# Shaping a helical minibinder against a DNA glycosylase

The target is a DNA-deoxyinosine glycosylase from Candidatus Fimimonas, possibly one domain of the full protein. Its site spans helices, strands and loops, mixing hydrophobic patches with lysines and arginines.

Target sequence: MILQGFAPVFDENSRILVLGSFPSVKSRRTEFYYGNNRNRFWHVMQQAFGGSIRTKEDKISLCLANGIALWDIVQSCTAKGSLDSSLRNVSLVDLSLLNGCPLQKILCNGALAYKLVVKAYGGSLPVFKMPSTSPANVRFDGQVWIRALTGKE

The starting binder had 72 residues and faced the site with two helices: NLEYEIGRIILIYMIEEYLDFKADTDEAVKNAKSKKDKKILKERGEDLEDMKEELEELIEIVFELKKEEASN

Here is the predicted structure of the unmutated complex.
Amino acid sequence: MILQGFAPVFDENSRILVLGSFPSVKSRRTEFYYGNNRNRFWHVMQQAFGGSIRTKEDKISLCLANGIALWDIVQSCTAKGSLDSSLRNVSLVDLSLLNGCPLQKILCNGALAYKLVVKAYGGSLPVFKMPSTSPANVRFDGQVWIRALTGKE
Amino acid sequence: NLEYEIGRIILIYMIEEYLDFKADTDEAVKNAKSKKDKKILKERGEDLEDMKEELEELIEIVFELKKEEASN
Repeated sequence: MILQGFAPVFDENSRILVLGSFPSVKSRRTEFYYGNNRNRFWHVMQQAFGGSIRTKEDKISLCLANGIALWDIVQSCTAKGSLDSSLRNVSLVDLSLLNGCPLQKILCNGALAYKLVVKAYGGSLPVFKMPSTSPANVRFDGQVWIRALTGKE
Repeated sequence: NLEYEIGRIILIYMIEEYLDFKADTDEAVKNAKSKKDKKILKERGEDLEDMKEELEELIEIVFELKKEEASN
């Protein structure tokens, strides 16, 4: 069994990186970020920027049009011995891949993502712990996200 | 072992999140009054099962990492 993160969503206009820990079971089944319908991330994006969130393509377009990059800090986890000597049991992404983007800040989706970024990130961008958008966060406050994503009060 | 340290952190945070969500959900089930509330809690039960599956996978990963650490 291998837990593997999605490819990052970004382009040359990306100004804010939203960084999760790793895809949930439901996201892996839907094959895209925050794919559980009860996850609030896409609802927050629609509230912040407007637009459609019906399809994977809509979600990607909404992110890129608004300068939002998506990634997860865990690249892979595997529960069995590697048949390929390059595979690791736990692997974190190399955030320097995004050094070419005009990133201004990193928004960590939840406490785990924040803990891992603080441990692994040696760069100069400000890193913020955001309330998890997971349905497990029963006290979710979406206004915290909207203010961070838009820069507005 | 850095991989074991990271794996253990992931597991600890996921266990705490799962247990908190389960406790909140069990309490909410006791107090559910409407059909709408009961539907919402059924959906949360599905999310709890998904999280449990994730934890089972992570336990396997961390167990293997501990074995590798003991072998070094």

All structures were computed, and every outcome is a prediction rather than a measurement. At each step, a script applied swaps to the best binder so far, the baseline, which was replaced only when predicted affinity increased.

## The edges of the interface

Step 1 tried I6T/E43K/E68K. The binder's I6 had rested on the target's V90 and L92, E43 lay against R38, and E68 hydrogen-bonded to N89. Predicted affinity decreased sharply, and the binder had no reliable placement. Less hydrophobic surface and more positive charge probably suited this basic site poorly.

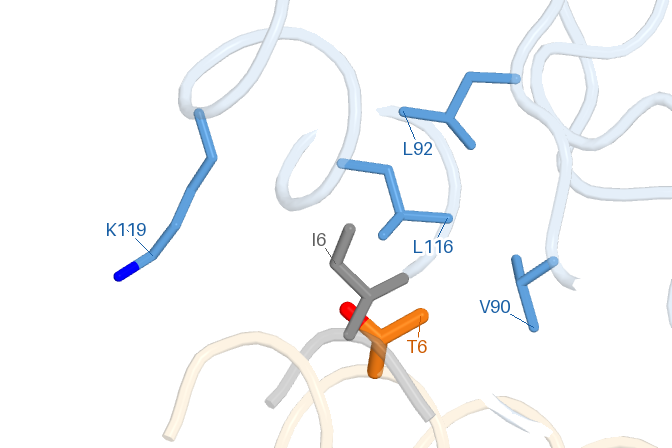
I6T near the target's V90, L92, L116 and K119; close-ups show old side chains in gray, new ones in orange and target residues in blue. The close-ups each come from a single predicted structure, whose polar contacts are dashed; a bond that most other predictions lack is treated as absent in the text.

Step 2 made L2E/E43L/K67A. L2 had grazed the target's K119, E43 touched R38, and K67 had no lasting partner. Predicted affinity increased, making this the baseline. L43 still lay against R38, while E2 and A67 made no steady contact and the binder's L65 left the target's N89. The contacts offered no clear explanation.

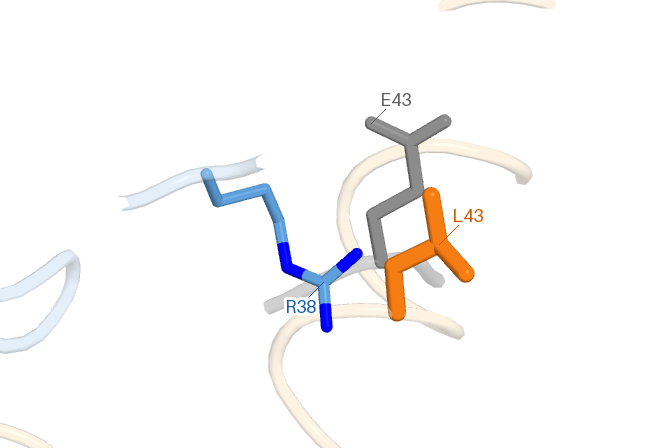
E43L beside the target's R38.

## The middle of the two helices

Step 3 introduced Y13H/D47H. Y13 had covered the target's A111, L112 and K115, while D47 formed salt bridges with K26 and R38 and a hydrogen bond with N36. A large decrease in predicted affinity followed, with no dependable pose. Histidine is less hydrophobic than tyrosine and lacks aspartate's charge, so either swap could have hurt.

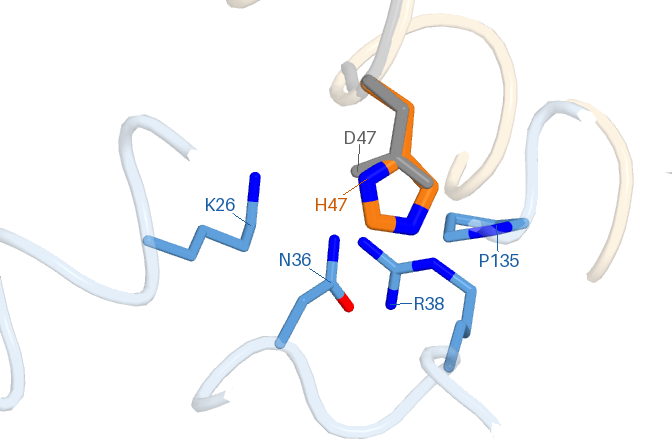
D47H, overlaid on the earlier pose, with the target's K26, N36, R38 and P135.

Step 4, Y13H/D47H/E64A, repeated that pair and changed E64, which had paired with the target's R88. Predicted affinity again fell far below the baseline, and the placement was uncertain. The pair had already done that without E64A, so little could be learned about position 64.

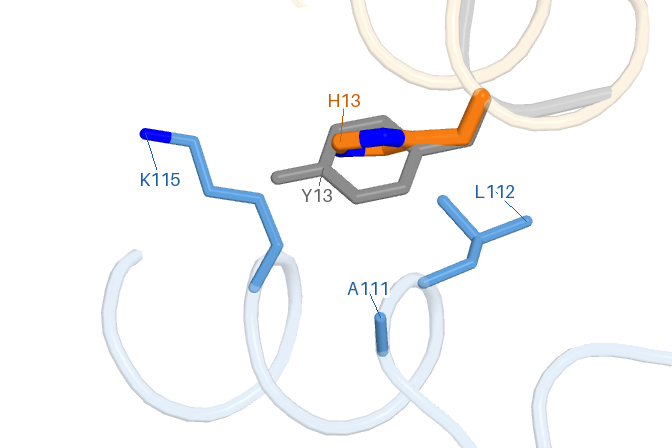
Y13H, overlaid on the earlier pose, with the target's A111, L112 and K115.

In step 5, Y13W/R44Y/E57I altered the same tyrosine, an arginine skimming the target's V138, and a glutamate against its M1. Predicted affinity dropped steeply, and no convincing complex emerged. Tryptophan may have been too bulky for the patch, though it was not tested alone.

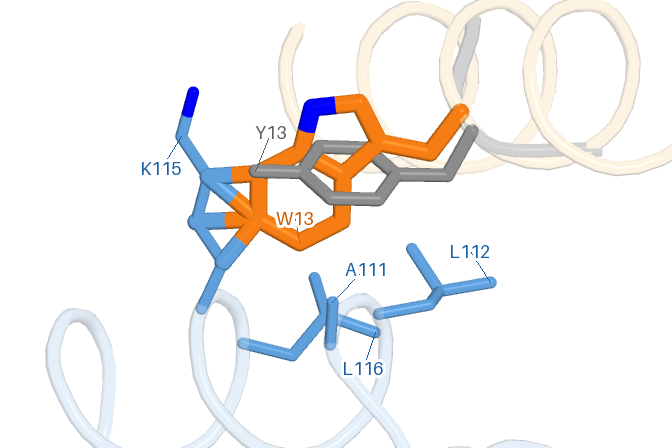
Y13W near the target's A111, L112, K115 and L116.

Step 6 was G7A/D50K. G7 had brushed the target's V90, while D50 rested on V25 and paired with K26. The predicted decrease in affinity was large, and the pose was unresolved. Lysine plausibly turned attraction to K26 into repulsion, although the added methyl at position 7 could also have crowded the interface.

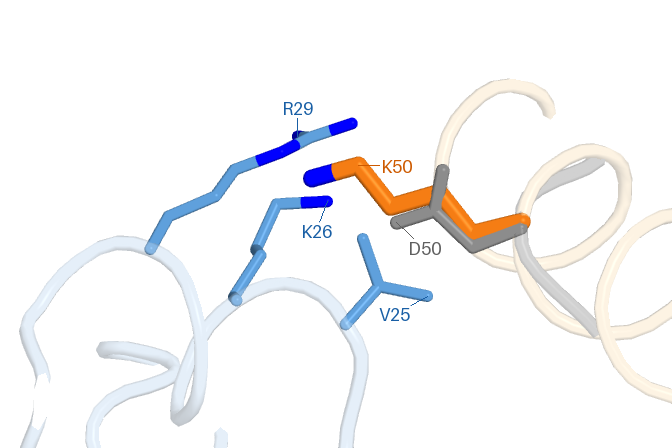
D50K, overlaid on the earlier pose, with the target's V25, K26 and R29.

Step 7 combined R44N/D47H/E68Q. R44 and E68 had only skimmed the target's V138 and R88, respectively, whereas D47 engaged K26, N36 and R38. Predicted affinity decreased greatly, leaving no trustworthy pose. D47 had the most to lose, making its swap the likeliest cause.

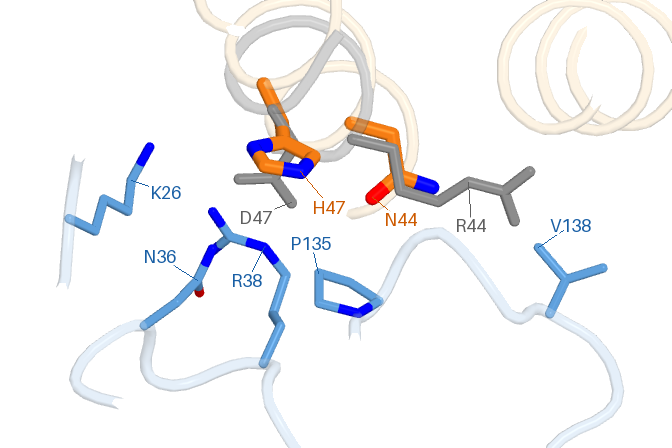
D47H and R44N, overlaid on the earlier pose, with the target's K26, N36, R38, P135 and V138.

## Side chains along the target's loops and helices

Step 8 brought F21G/E57D/L65M. F21 had lain across the target's P135, A136 and V138, E57 touched M1, and L65 grazed V90. Predicted affinity plunged, and the binder could not be placed reliably. Glycine removed a ring covering a hydrophobic loop and may also have loosened the helix.

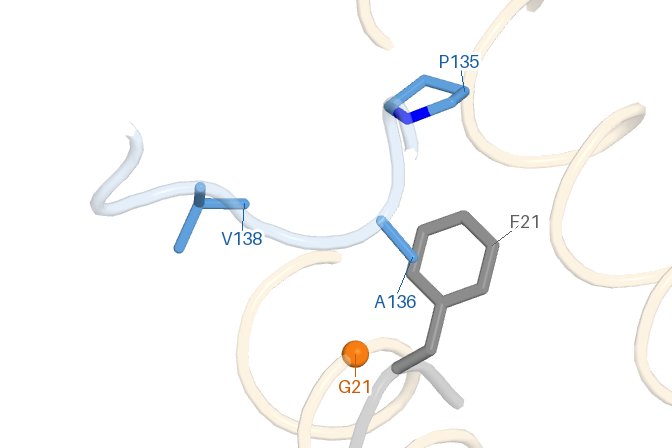
F21G beside the target's P135, A136 and V138.

Step 9 tested Y13E/D50N/E68Y, changing the binder's contacts with the target's L112 patch, with V25 and K26, and, faintly, with R88. The result was much lower predicted affinity and an uncertain pose. Charging a hydrophobic contact and neutralizing a salt bridge were both plausible costs.

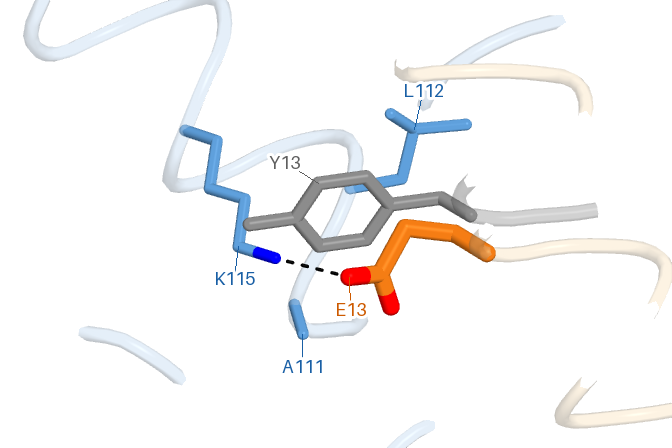
Y13E near the target's A111, L112 and K115.

Step 10 applied I9E/E17Q/D24Y. I9 had nestled against the target's K115, L116 and K119, E17 touched A136, and D24 met V138 and paired with R139. Predicted affinity decreased heavily. E9 formed a salt bridge with K119, but the binder's E5 lost its own. Q17 lost steady contact, and Y24 kept only V138. New bridges to the target's R29 apparently could not offset these losses.

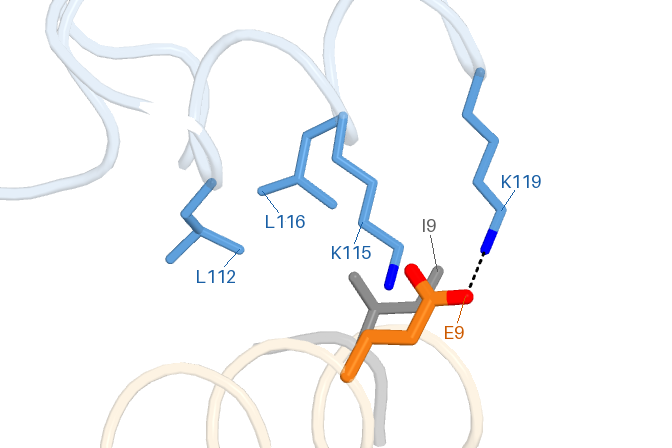
I9E among the target's L112, K115, L116 and K119.

In step 11, the swaps were E3R/I10Y/E68I. E3 had hydrogen-bonded to the backbone of the target's V90, I10 sat on L112, and E68 brushed R88. Predicted affinity came out far lower. R3 bonded to N89 instead, I68 had no stable partner, and Y10 reached F22 and V74 as well as L112. The binder's M14 lost F22, suggesting that the larger ring displaced a neighbor.

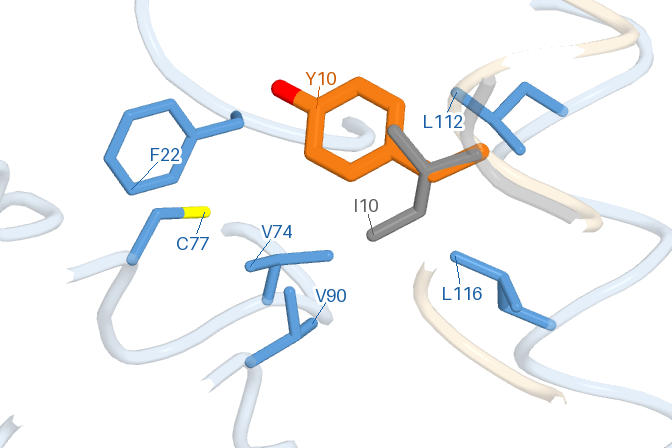
Y10 from I10Y amid the target's F22, V74, C77, V90, L112 and L116.

Step 12 used the conservative set E5D/E17Q/D47E. E5 had paired with the target's K119, E17 touched A136, and D47 engaged K26, N36 and R38. There was a steep decrease in predicted affinity. The binder shifted, D5 and Q17 lost steady contact, and E47 kept N36 and R38 and touched P135 but lost K26. Side-chain length seemed to matter even when charge was preserved.

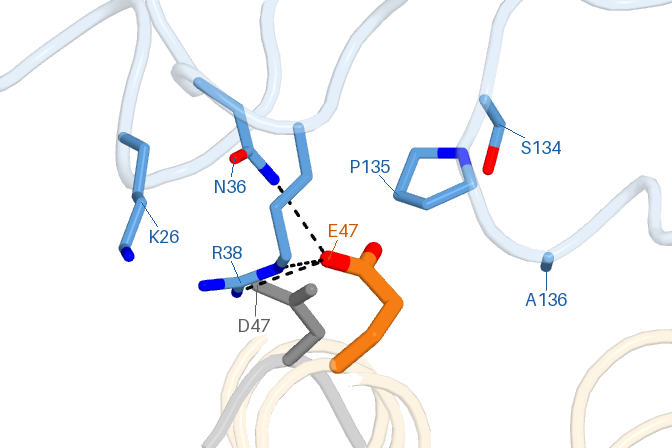
D47E with the target's K26, N36, R38, S134, P135 and A136.

Step 13, D47H/E68Q, revisited the aspartate at the target's K26, N36 and R38 and the glutamate near R88. Predicted affinity decreased sharply, with no credible pose. Step 7's decrease therefore had not required R44N, and suspicion of D47H grew.

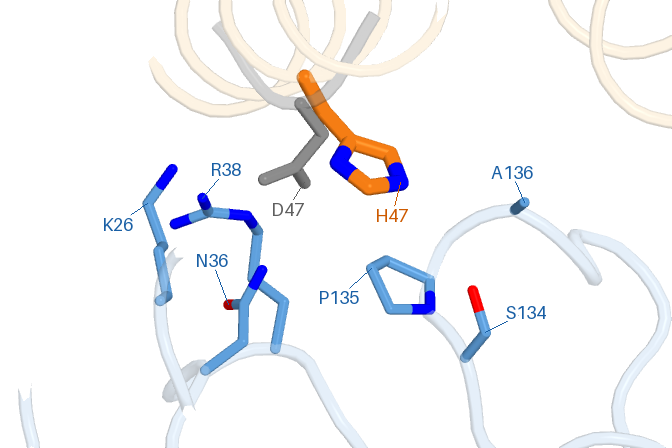
D47H, overlaid on the earlier pose, with the target's K26, N36, R38, S134, P135 and A136.

## The second helix and its surroundings

Step 14 made E53Q/L58M. E53 had lacked a steady partner, and L58 only just reached the target's C77. This pair increased predicted affinity and became the baseline. M58 settled against C77 and Q53 grazed V25. The binder's I10 gained the target's L116, E60 gained A79, and E57 took over the R28 salt bridge from E54. Flexible methionine may have filled the space better, though neither swap was isolated.

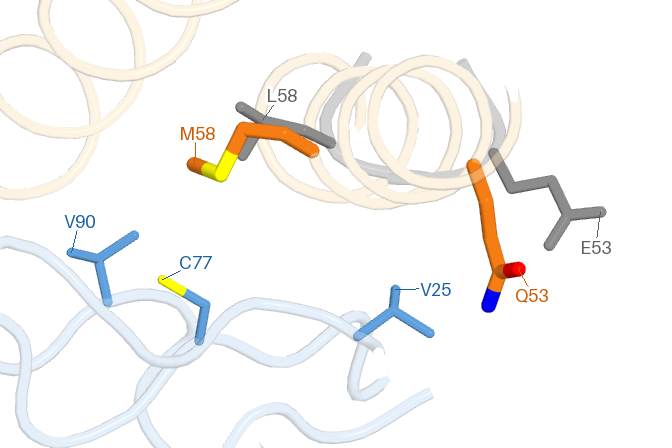
L58M and E53Q near the target's V25, C77 and V90.

Step 15 tried F21P/L43R/I61M. F21 had covered the target's P135, A136 and V138, L43 touched R38, and I61 lay along C77, T78, A79 and N89. Predicted affinity fell a long way, and the placement became unreliable. Proline could have disrupted the first helix, and arginine could have repelled R38.

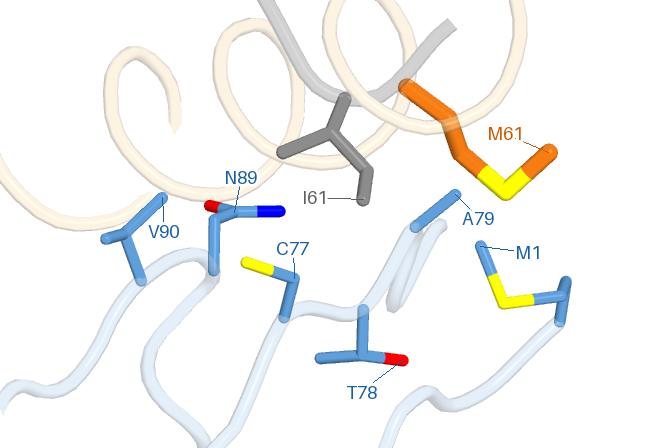
I61M, overlaid on the earlier pose, with the target's M1, C77, T78, A79, N89 and V90.

Step 16 introduced V29A/R44N/E57N. V29 had made no lasting contact, R44 skimmed the target's V138, and E57 paired with R28. An increase in predicted affinity made this the new baseline. A29 stayed without a partner, N57 rested on M1, and N44 hydrogen-bonded to R38, as did the backbone of the binder's L43. The binder's D50 also gained a salt bridge to R29. Replacing a positive charge near R38 with a hydrogen-bonding partner may have outweighed the contacts lost elsewhere.

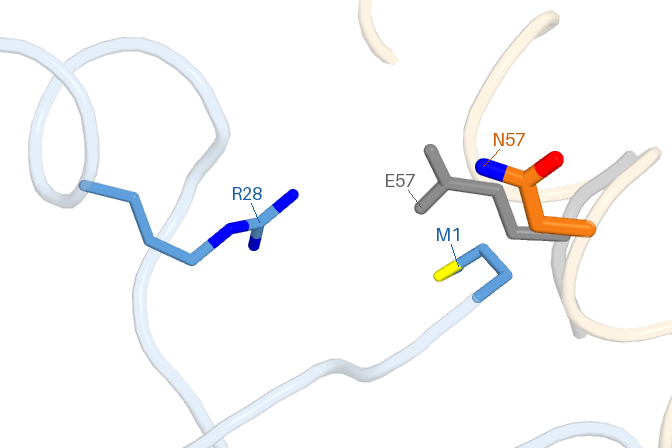
E57N beside the target's M1 and R28.

## Around the target's R88, K80 and L112

Step 17 was E3F/M51Y. E3 had paired with the target's R88 and bonded to the backbone of N89 and V90, while M51 grazed A136. Predicted affinity decreased greatly, and no firm pose remained. Phenylalanine could supply none of those polar interactions, and tyrosine may have added crowding.

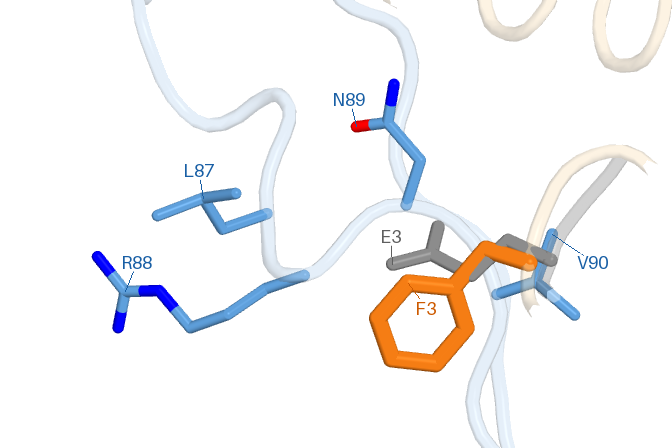
E3F near the target's L87, R88, N89 and V90.

Step 18 applied F21Q/E54S/E64R. F21 had covered the target's P135 loop, E54 met V25 and paired with R28, and E64 lay against A79 and K80, bonding to the latter's backbone. Predicted affinity tumbled, and the pose was in doubt. Losing the ring, losing a salt bridge and placing arginine near lysine could each have contributed.

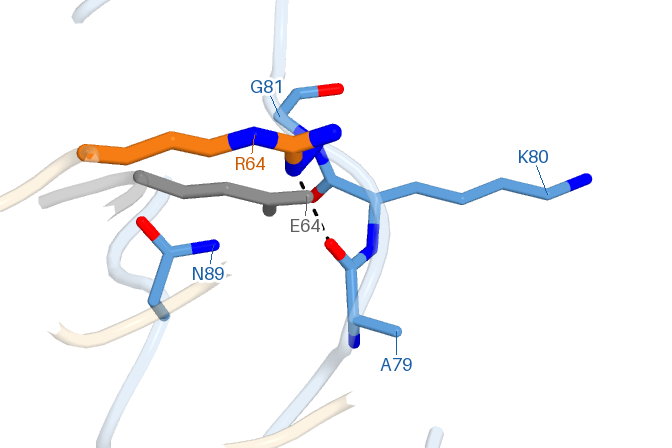
E64R with the target's A79, K80, G81 and N89.

Step 19 tested Y13F/D47Q, at the target's A111, L112 and K115 patch and its K26, N36 and R38 cluster. Predicted affinity decreased by a wide margin, without a reliable pose. Phenylalanine retained the ring, so the lost charge at position 47 was the more obvious suspect, but a role for tyrosine's hydroxyl remained possible.

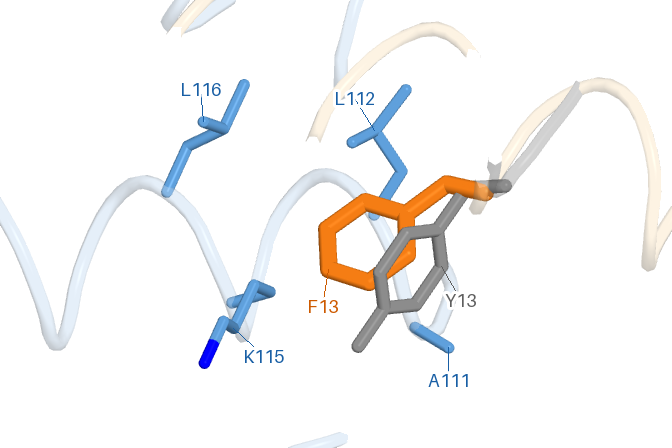
Y13F, overlaid on the earlier pose, with the target's A111, L112, K115 and L116.

## What the target wants

The best design came from step 16 and carried L2E/V29A/E43L/R44N/E53Q/E57N/L58M/K67A. Its modelled interface was confident, and its predicted affinity was far above the start's.

Final sequence: NEEYEIGRIILIYMIEEYLDFKADTDEAAKNAKSKKDKKILKLNGEDLEDMKQELENMIEIVFELKAEEASN

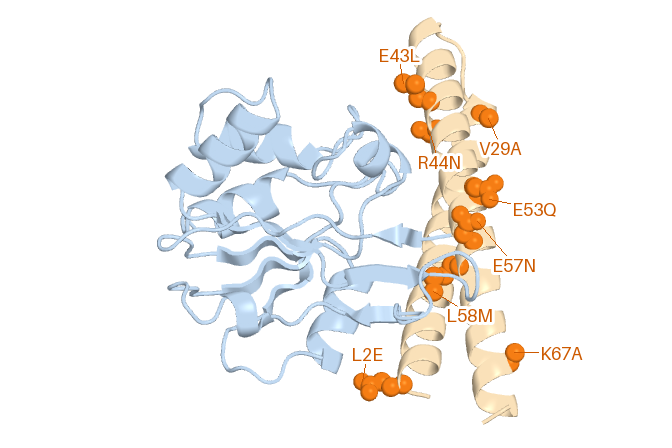
The final complex, with the target pale blue, the binder pale orange and side chains that differ from the start as orange spheres.

Because swaps came in groups, the preferences at individual positions are inferences. The predictions favor a hydrophobic face on the binder's first helix: I6, I9, I10 and Y13 over the target's V90, L92 and the helix around L112, M14 on F22, and F21 on the P135 loop. On the second helix, they favor M58 and I61 along the target's C77 to A79.

Around that core, they favor acids facing the target's basic residues: E3 at R88, E5 at K119, D24 at R139, D50 at K26 and R29, E54 at R28, and E64 and E68 at K80. The short acid D47 looked especially important, since no variant replacing it kept the baseline's predicted affinity, even with glutamate. Neutral L43 and N44 suited the target's R38.

The predictions argue against adding positive charge opposite these lysines and arginines, replacing Y13 or F21, making the hydrophobic face polar, or forcing larger rings into occupied space.